# Reading a Designed Interface on a TonB C-Terminal Domain Protein

The target is a TonB C-terminal domain-containing protein from Bacteroides.

Target sequence: MDDNANVAETTLASSEDTGGKVEVKYIASTVEEEPEEQVIFEVVENMPEFPGGMSELMQYFSKNIKYPTIAQENGTQGRVIVQFVVNRDGSIVDPVVVRSIDPYLDREALRVIMAMPKWKPGMQRGKSVRVKFTVPVQFRLQ

Starting binder sequence: NEPTEAEKEAKFQEFLALLKKLLKVIADIAKKKATDEEFLDNWKKLDKVAAENKRARNVYNHIQVKLVFLYYDAKDIAAQ

Predicted starting complex, target first:
Amino acid sequence: MDDNANVAETTLASSEDTGGKVEVKYIASTVEEEPEEQVIFEVVENMPEFPGGMSELMQYFSKNIKYPTIAQENGTQGRVIVQFVVNRDGSIVDPVVVRSIDPYLDREALRVIMAMPKWKPGMQRGKSVRVKFTVPVQFRLQ
Amino acid sequence: NEPTEAEKEAKFQEFLALLKKLLKVIADIAKKKATDEEFLDNWKKLDKVAAENKRARNVYNHIQVKLVFLYYDAKDIAAQ
Repeated sequence: MDDNANVAETTLASSEDTGGKVEVKYIASTVEEEPEEQVIFEVVENMPEFPGGMSELMQYFSKNIKYPTIAQENGTQGRVIVQFVVNRDGSIVDPVVVRSIDPYLDREALRVIMAMPKWKPGMQRGKSVRVKFTVPVQFRLQ
Repeated sequence: NEPTEAEKEAKFQEFLALLKKLLKVIADIAKKKATDEEFLDNWKKLDKVAAENKRARNVYNHIQVKLVFLYYDAKDIAAQ
């Protein structure tokens, strides 16, 4: 566990009462050599970045989510968690719903993820690499 | 133009202060005492400082998504 991860965990725990400590698993696989085109990283020196950063990604979701009418009528809400790969060229591929709510919300989450502009690709040892990224897509009714 | 070790440390402490500020804004959102705009503005400041310091960037890489979850939790609490 590197010192930066420990600082992050301490800062989060001391500032918020979430009913438990959030633990982030770290994969040290980046210290071993693999063919770069086949390797998918989770944490790299420079993580891939939505244009303008995470704040712009959250605004993108706010502006572009179209609440499915059926889900709205049924009162269905929650967080769809989507995992995808940011390719070496920044393209978004292989989206997978890893935490489902219902088919209508899941489909909309996948649509919004695939509609994103290209990201800045992740960088490791000076080279663009493929990085797996996981984000929550929030559906909240007024 | 490489920053000195003192400058690197100062930037990292700035990052930690902004992180603590952002966490306080999140807590205030749960209490309906802060706005989504305040959250996003403070996040942009954090993101900018994280880009300027390697140590801060590494911490930021590990916590970005956790911050999104905390914000969403705060919004859920405020809606209760």

Every effect described here rests on how a structure prediction model scores the interface; structures and outcomes alike are computed, not measured.

## Helix 3 and the target's arginines

Asp76 sits near the end of the binder's third helix, where it forms salt bridges with two target residues, Arg79 and Arg140. Asp76Glu keeps the negative charge but lengthens the side chain. Does the extra length matter?

Result: Predicted affinity is about unchanged, and the starting design remains the best design so far. Glu76 keeps its salt bridge with Arg79 and gains a hydrogen bond to the target's Gln138, but the bridge to Arg140 is gone. So is the hydrogen bond from the backbone of the binder's Tyr72 to Arg140. A likely reading is that keeping the charge lets gains and losses roughly cancel.

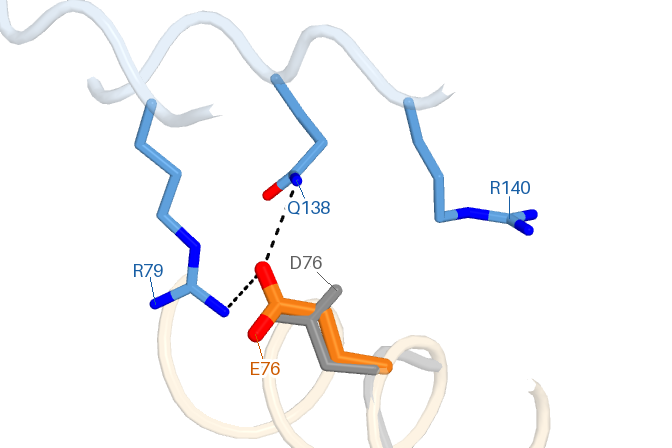
Close-up of Asp76Glu with target residues Arg79, Gln138 and Arg140; the old side chain is gray, the new one orange and the target's residues blue. Each close-up shows one of several predicted models, with close polar atoms joined by dashes; the text goes by what most predictions agree on, which may be fewer bonds.

The next variant carries two replacements. Ala27Asn is in helix 1, where Ala27 makes no steady contact with the target. Val68Met is in the middle of helix 3, where Val68 packs against the target's Met54, Met58 and Pro136. What might a longer, flexible, greasy side chain do at position 68?

Result: This variant is predicted to bind more tightly and becomes the best design so far. Met68 keeps all three of the valine's contacts and adds the target's Phe61, while Asn27 still touches nothing. The larger hydrophobic surface of methionine probably suits this greasy patch, though the pair was not separated, so the credit stays shared.

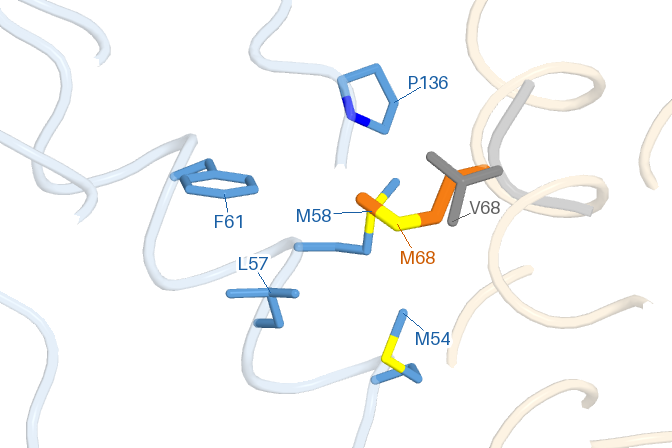
Close-up of Val68Met with target residues Met54, Leu57, Met58, Phe61 and Pro136.

Now Ile63Ala and Asp73Glu arrive together, both in helix 3. Ile63 has no steady target contact; Asp73 forms a salt bridge with the target's Arg79. Position 76 accepted a glutamate in place of aspartate. Will position 73 do the same?

Result: The pair is expected to hurt badly, and the best design so far is kept. Glu73 has only a marginal contact with Arg79, and the salt bridge disappears. Matching the charge may therefore not be enough when the side chain's length changes. Ala63 makes no contact either, so its share of the damage cannot be read from the interface.

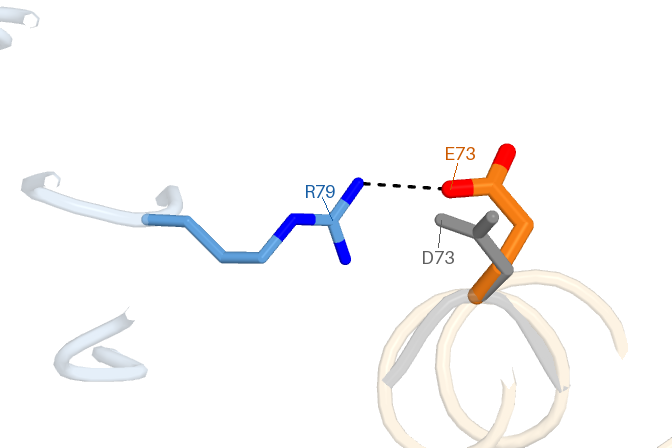
Close-up of Asp73Glu beside target residue Arg79, with the old binder laid onto the new pose.

Another pair joins Leu19Glu, in helix 1 and away from any steady target contact, with Tyr72Ile in helix 3. Tyr72 packs on the target's Met58, Pro136 and Gln138, and its backbone hydrogen-bonds to Arg140. Can a greasy but non-aromatic side chain stand in for the tyrosine?

Result: Predicted affinity decreases sharply, and the variant is set aside. The model gives no placement of the binder reliable enough to read new contacts from. Isoleucine lacks the tyrosine's ring and hydroxyl, which may matter here, but the new charge at position 19 could be just as responsible.

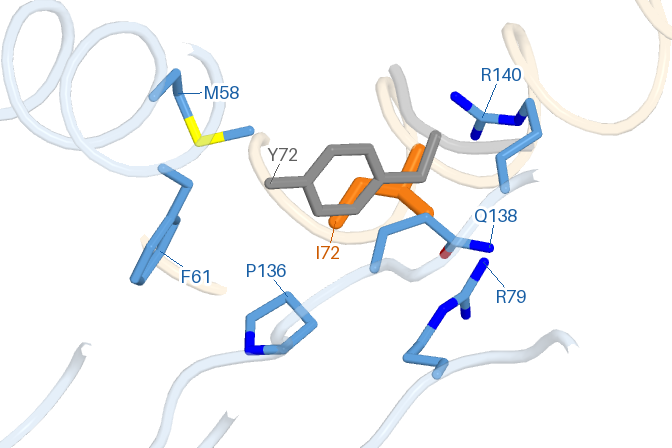
Close-up of Tyr72Ile with target residues Met58, Phe61, Arg79, Pro136, Gln138 and Arg140.

## Where helices 2 and 3 meet the target's Met54 helix

Leu40, in the binder's second helix, packs on Ser55 and Met58 of a target helix. Leu40Glu is a single replacement that puts a negative charge there. With the target's Glu56 nearby, what should a reader expect?

Result: The variant is predicted to bind far more weakly, so Leu40 stays. Glu40 does find a hydrogen bond and packing with the target's Gln59, but it also lies close to Glu56, a like charge. The whole pose shifts, and the binder's Lys44 loses its packing on Ser55. Repulsion between the two acids, together with the lost greasy contact, is a plausible cause.

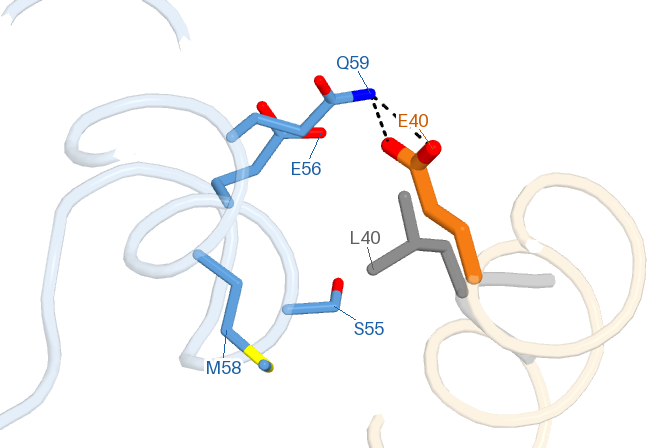
Close-up of Leu40Glu with target residues Ser55, Glu56, Met58 and Gln59.

Two helix 3 replacements come next: His62Tyr, at a position without steady target contact, and Gln64Asn, where Gln64 packs on the target's Met54. Does shortening the side chain at 64 cost anything?

Result: Little change is predicted, and the best design so far stands. Asn64 only grazes Met54 and Phe133, and Tyr62 adds no steady contact. Elsewhere, the binder's Trp43 reaches Ser55, Lys44 swaps its packing on Ser55 for a salt bridge with Glu56, and Asp47 packs on Gly53, while Met68 lets go of Met54. These rearrangements may offset the shorter side chain.

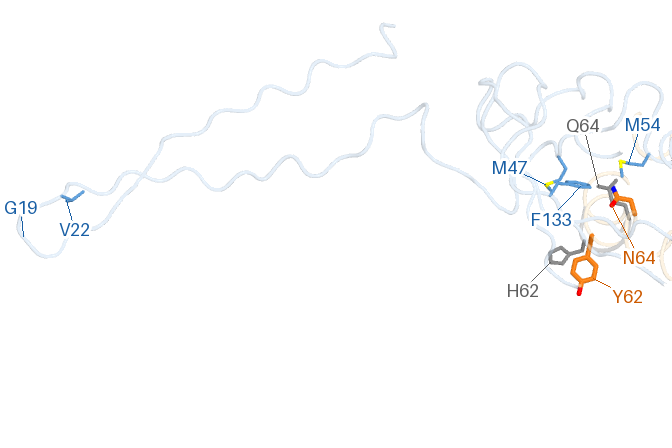
Close-up of Gln64Asn and His62Tyr with target residues Gly19, Val22, Met47, Met54 and Phe133.

The following variant combines Trp43Phe in helix 2 with Tyr60Arg in helix 3. Trp43 packs on the target's Met54, while Tyr60 has just a glancing contact with that same residue. Is the larger aromatic ring needed at 43?

Result: Affinity is predicted to stay about level, and neither replacement is carried forward. Phe43 packs on Met54, Ser55 and Met58, and Arg60 makes no steady contact. A smaller ring can evidently still cover this greasy surface in the model, although the paired change at 60 blurs the comparison.

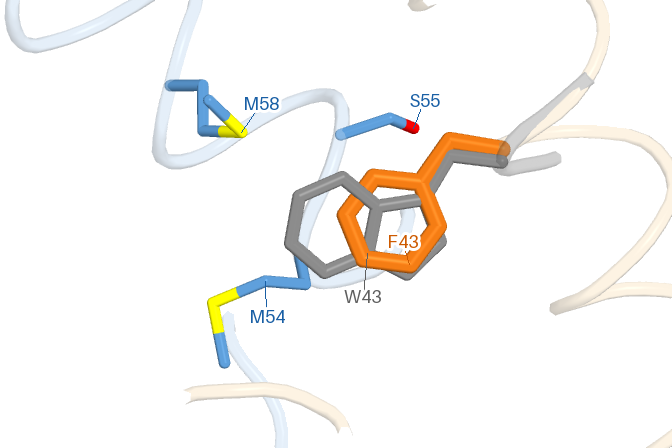
Close-up of Trp43Phe with target residues Met54, Ser55 and Met58.

## Along helix 3, from the Met47 loop to the strands

Asn61Asp and Asp73Thr are tried together. The side chain of Asn61 hydrogen-bonds to the backbone of the target's Val44 and Glu45 and packs on Met47, all in a loop. Asp73 bridges Arg79. One replacement adds a negative charge and the other removes one. What is the net effect?

Result: This pair is expected to hurt, and the previous design is retained. Asp61 now hydrogen-bonds to the backbone of Met47 instead, still packing on that residue, and Thr73 offers Arg79 a hydrogen bond in place of a salt bridge. Trp43 gains packing on Ser55 and the side chain of Tyr72 gains a hydrogen bond to the backbone of Pro136, while Lys44 loses its contact with Ser55. Losing the charge pairing with Arg79 may contribute, but the two replacements cannot be told apart.

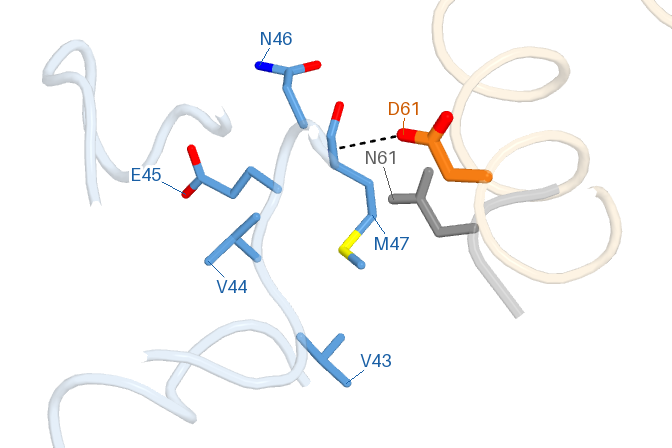
Close-up of Asn61Asp with target residues Val43, Val44, Glu45, Asn46 and Met47.

Next come Asn58Arg, where Asn58 has no steady target contact, and Val65Leu, where Val65 packs on the target's Phe133. Both are in helix 3. Leucine is only slightly bigger than valine and equally greasy, so is this a mild swap?

Result: The prediction is a large loss of affinity, and the variant is dropped. The pose shifts, and Leu65 packs on Pro136 rather than Phe133, while Arg58 still touches nothing steadily. The extra bulk at 65 may not fit the original arrangement, but the arginine could also play a part.

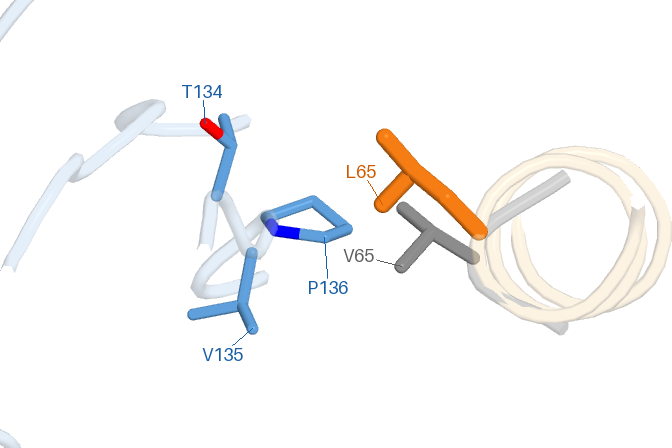
Close-up of Val65Leu with target residues Thr134, Val135 and Pro136, with the old binder laid onto the new pose.

## Leu40, Asp47 and the surface around Met58

Position 40 returns, this time with an aromatic: Leu40Phe, alone. Leu40 still packs on the target's Ser55 and Met58. Does a ring improve on leucine?

Result: Hardly any difference is predicted, and the leucine is kept. Phe40 packs on the same two target residues, which fits the near-equal outcome: one hydrophobic side chain has replaced another.

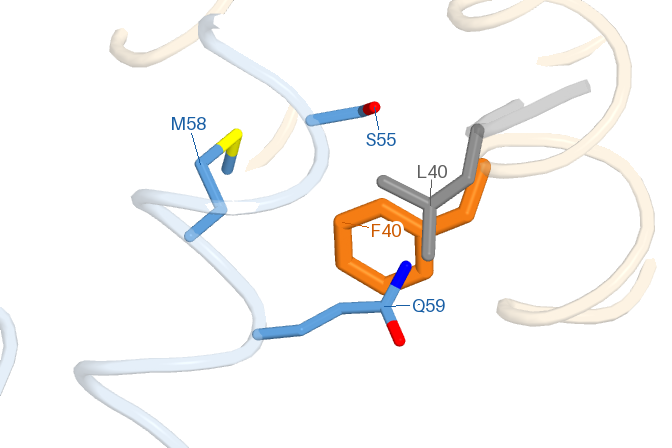
Close-up of Leu40Phe with target residues Ser55, Met58 and Gln59.

Asp47, in helix 2, lies close to the target's Glu49, an unfavorable pairing of like charges. Asp47Met removes the charge and adds a greasy side chain. Should that bring relief?

Result: Quite the opposite: the variant is predicted to bind far more weakly, and Asp47 remains. The model no longer settles on a trustworthy pose, so there are no new contacts to interpret and the contacts do not explain the loss.

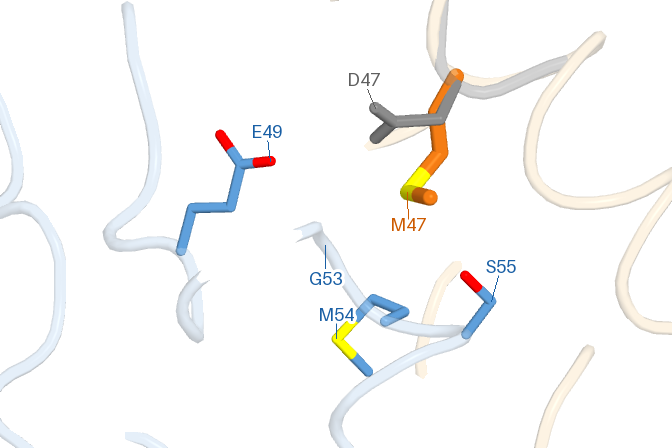
Close-up of Asp47Met with target residues Glu49, Gly53, Met54 and Ser55, with the variant laid onto the earlier design's pose.

Leu19Phe, in helix 1 and without target contact, is paired with Tyr71Val in helix 3, where Tyr71 packs on the target's Met58. How much does the tyrosine contribute?

Result: Predicted affinity holds roughly steady, and the best design so far does not change. Val71 still packs on Met58, and Phe19 makes no steady contact. Trp43 gains Ser55, Lys44 gains a salt bridge with Glu56, and Met68 trades Met54 for Leu57. The position seems to need a greasy contact more than a ring, as far as a paired variant can show.

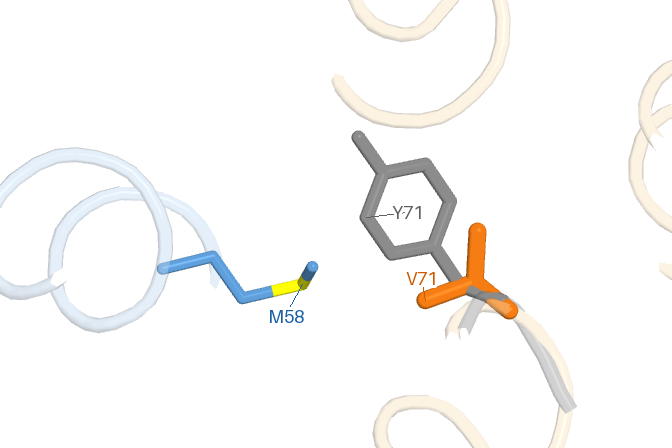
Close-up of Tyr71Val with target residue Met58.

Leu40Tyr now comes with Phe69Ile. Leu40 packs on Ser55 and Met58; Phe69, in helix 3, packs on the target's Arg79, Ile81 and Pro136. One position gains an aromatic ring while the other loses one. Which way does the balance tip?

Result: Neither way, by any clear margin; the variant is predicted to be on par and is not adopted. Tyr40 packs on Ser55, Met58 and also Gln59, whereas Ile69 keeps only faint contact with Arg79 and Pro136. The binder's Lys75 gains packing on Arg140. The added contacts may compensate for the weakened ones at 69.

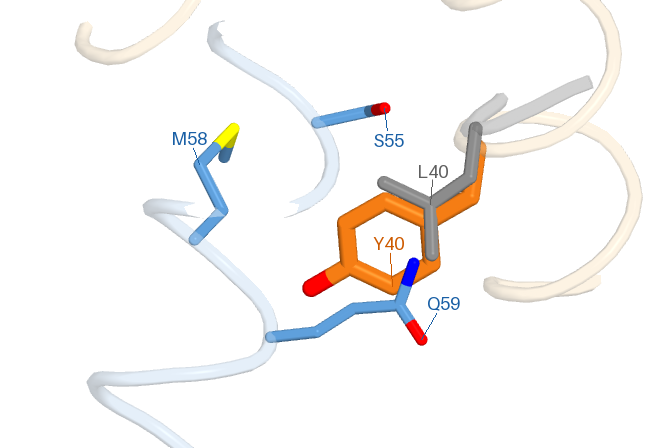
Close-up of Leu40Tyr with target residues Ser55, Met58 and Gln59.

Back at position 47, Asp47Glu keeps the charge and extends the side chain. Asp47 has only that uneasy proximity to the target's Glu49. Does reaching farther help or aggravate the problem?

Result: The replacement is expected to help, and it is carried forward in the new best design so far. Glu47 packs on the target's Gly53 and Met54, and its side chain hydrogen-bonds to the backbone of Met54. Extra length probably lets the acid reach a polar partner that aspartate does not.

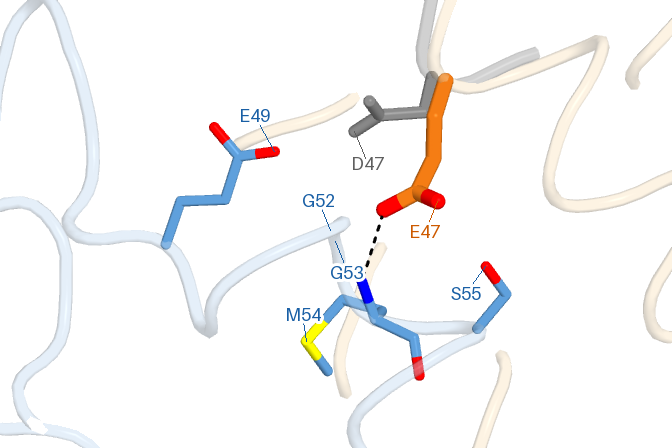
Close-up of Asp47Glu with target residues Glu49, Gly52, Gly53, Met54 and Ser55.

## The aromatic positions: Phe69, Trp43 and their neighbors

Tyr60Lys and Phe69Asp are both in helix 3. Tyr60 has slight contact with the target's Met54; Phe69 packs on Arg79, Ile81 and Pro136. An acid at 69 could pair with Arg79. Would that repay the loss of the ring?

Result: Apparently not: predicted affinity drops steeply, and the variant is rejected. Asp69 does form a salt bridge with Arg79, and its backbone hydrogen-bonds there too, but packing on Ile81 and Pro136 is gone. Lys60 has a weak contact with Glu49, Phe39 gains Met58, and Lys75 comes near the like-charged Arg140, while Glu47 loses its packing on Gly53 and Met54. Placing a charge where greasy packing was needed is a reasonable explanation, with the change at 60 as a caveat.

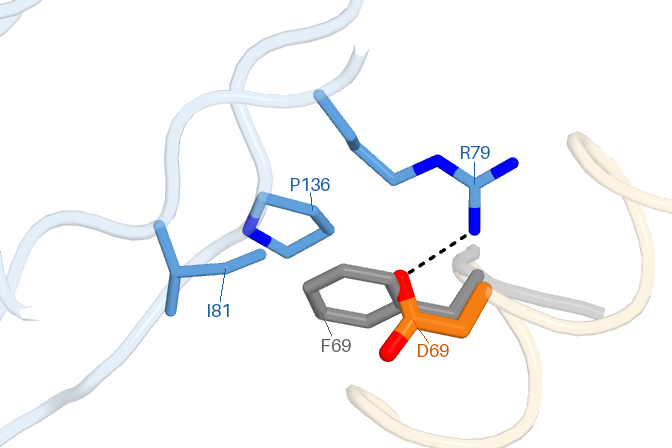
Close-up of Phe69Asp with target residues Arg79, Ile81 and Pro136, with the old binder laid onto the new pose.

Trp43Phe is tried again, now alone and with Glu47 already in place. Trp43 packs on the target's Met54 and Met58. Does the earlier outcome repeat?

Result: This time the variant is predicted to bind more tightly, and Phe43 joins the best design so far. Phe43 packs on Met54, Ser55 and Met58, and the binder's Phe39 gains Met58, though Met68 loses Phe61. The smaller ring may sit better beside its neighbors, but the contacts do not settle whether Glu47, or the absence of Tyr60Arg, makes the difference from before.

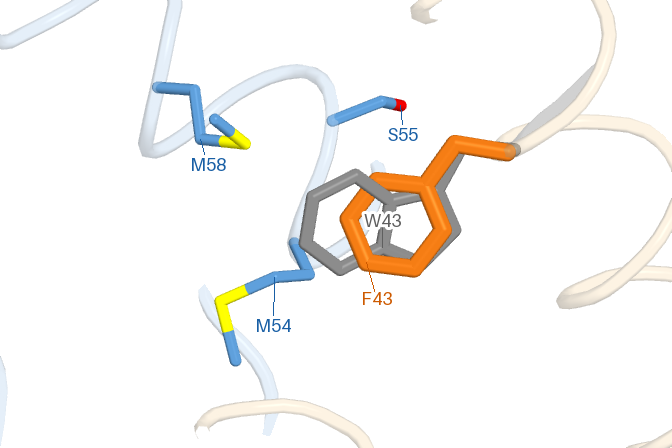
Close-up of Trp43Phe with target residues Met54, Ser55 and Met58.

Finally, two adjacent helix 2 positions change together: Phe39Leu and Leu40Phe. Phe39 packs on the target's Met58, and Leu40 packs on Ser55 and Gln59. In effect, the ring moves one position along. Is that just a shuffle?

Result: Predicted affinity increases, and the pair is carried forward. Phe40 packs on Ser55, Met58 and Gln59, while Leu39 has only slight contact with Met58. Met68 regains Phe61, but Phe43 loses Ser55, Glu47 loses a hydrogen bond to Ser55, and Tyr72 loses Met58. The aromatic probably covers more of the target from position 40, yet Leu40Phe alone made little difference earlier, so the benefit may depend on Leu39 or on the changed surroundings.

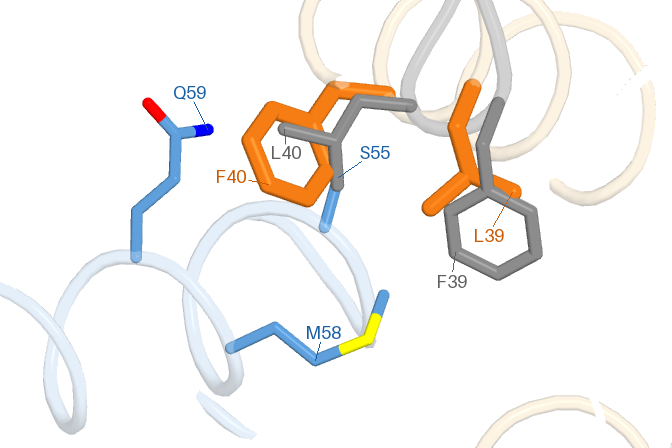
Close-up of Leu40Phe and Phe39Leu with target residues Ser55, Met58 and Gln59.

This last variant is the overall best. It differs from the start by Ala27Asn, Phe39Leu, Leu40Phe, Trp43Phe, Asp47Glu and Val68Met, and is predicted to bind far more tightly.

Final binder sequence: NEPTEAEKEAKFQEFLALLKKLLKVINDIAKKKATDEELFDNFKKLEKVAAENKRARNVYNHIQVKLMFLYYDAKDIAAQ

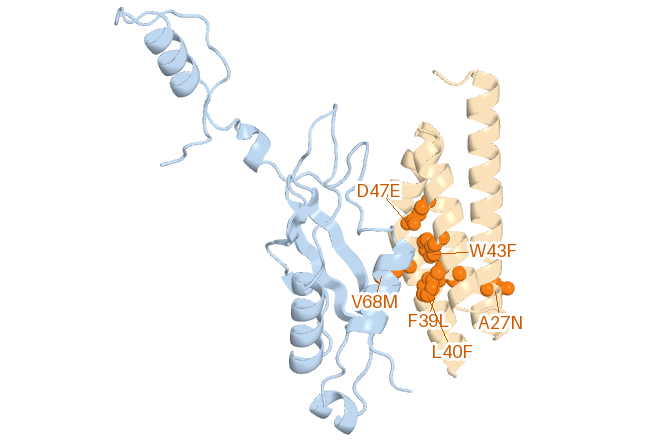
The whole final complex, with the target in pale blue, the binder in pale orange and the side chains that differ from the start as orange spheres.

## What this target wants from a binder

The predictions favor a greasy face on helices 2 and 3, set against the target's Met54, Met58, Phe61 and Pro136. Position 40 accepts leucine, phenylalanine or tyrosine, but a lone glutamate there is strongly disfavored. Position 43 suits an aromatic, with phenylalanine preferred once Glu47 is present. Methionine at 68 looks useful, although it arrived with Ala27Asn. At 71, either tyrosine or valine appears workable.

Near Arg79 and Ile81, position 69 favors a hydrophobic side chain. Phenylalanine is kept, isoleucine is tolerated in a paired variant, and aspartate falls in a pair that fares badly despite its salt bridge. Keeping Val65 and Tyr72 is the cautious choice, since their replacements appear only in pairs with large predicted losses.

Polar groups work best where they have a definite partner. Glutamate at 47 reaches the backbone of Met54; aspartate is less favored and methionine much less so. Asn61 serves the backbone of the Val44 and Glu45 loop. Asp73 pairs with Arg79, and both of its replacements sit in losing pairs, so aspartate is the safer option there. Position 76 takes either acid.

What to avoid, then, is an acid beside Glu56, a charge in place of greasy packing, and the assumption that similar side chains are interchangeable: swapping aspartate and glutamate has a different predicted effect at 47 than at 76.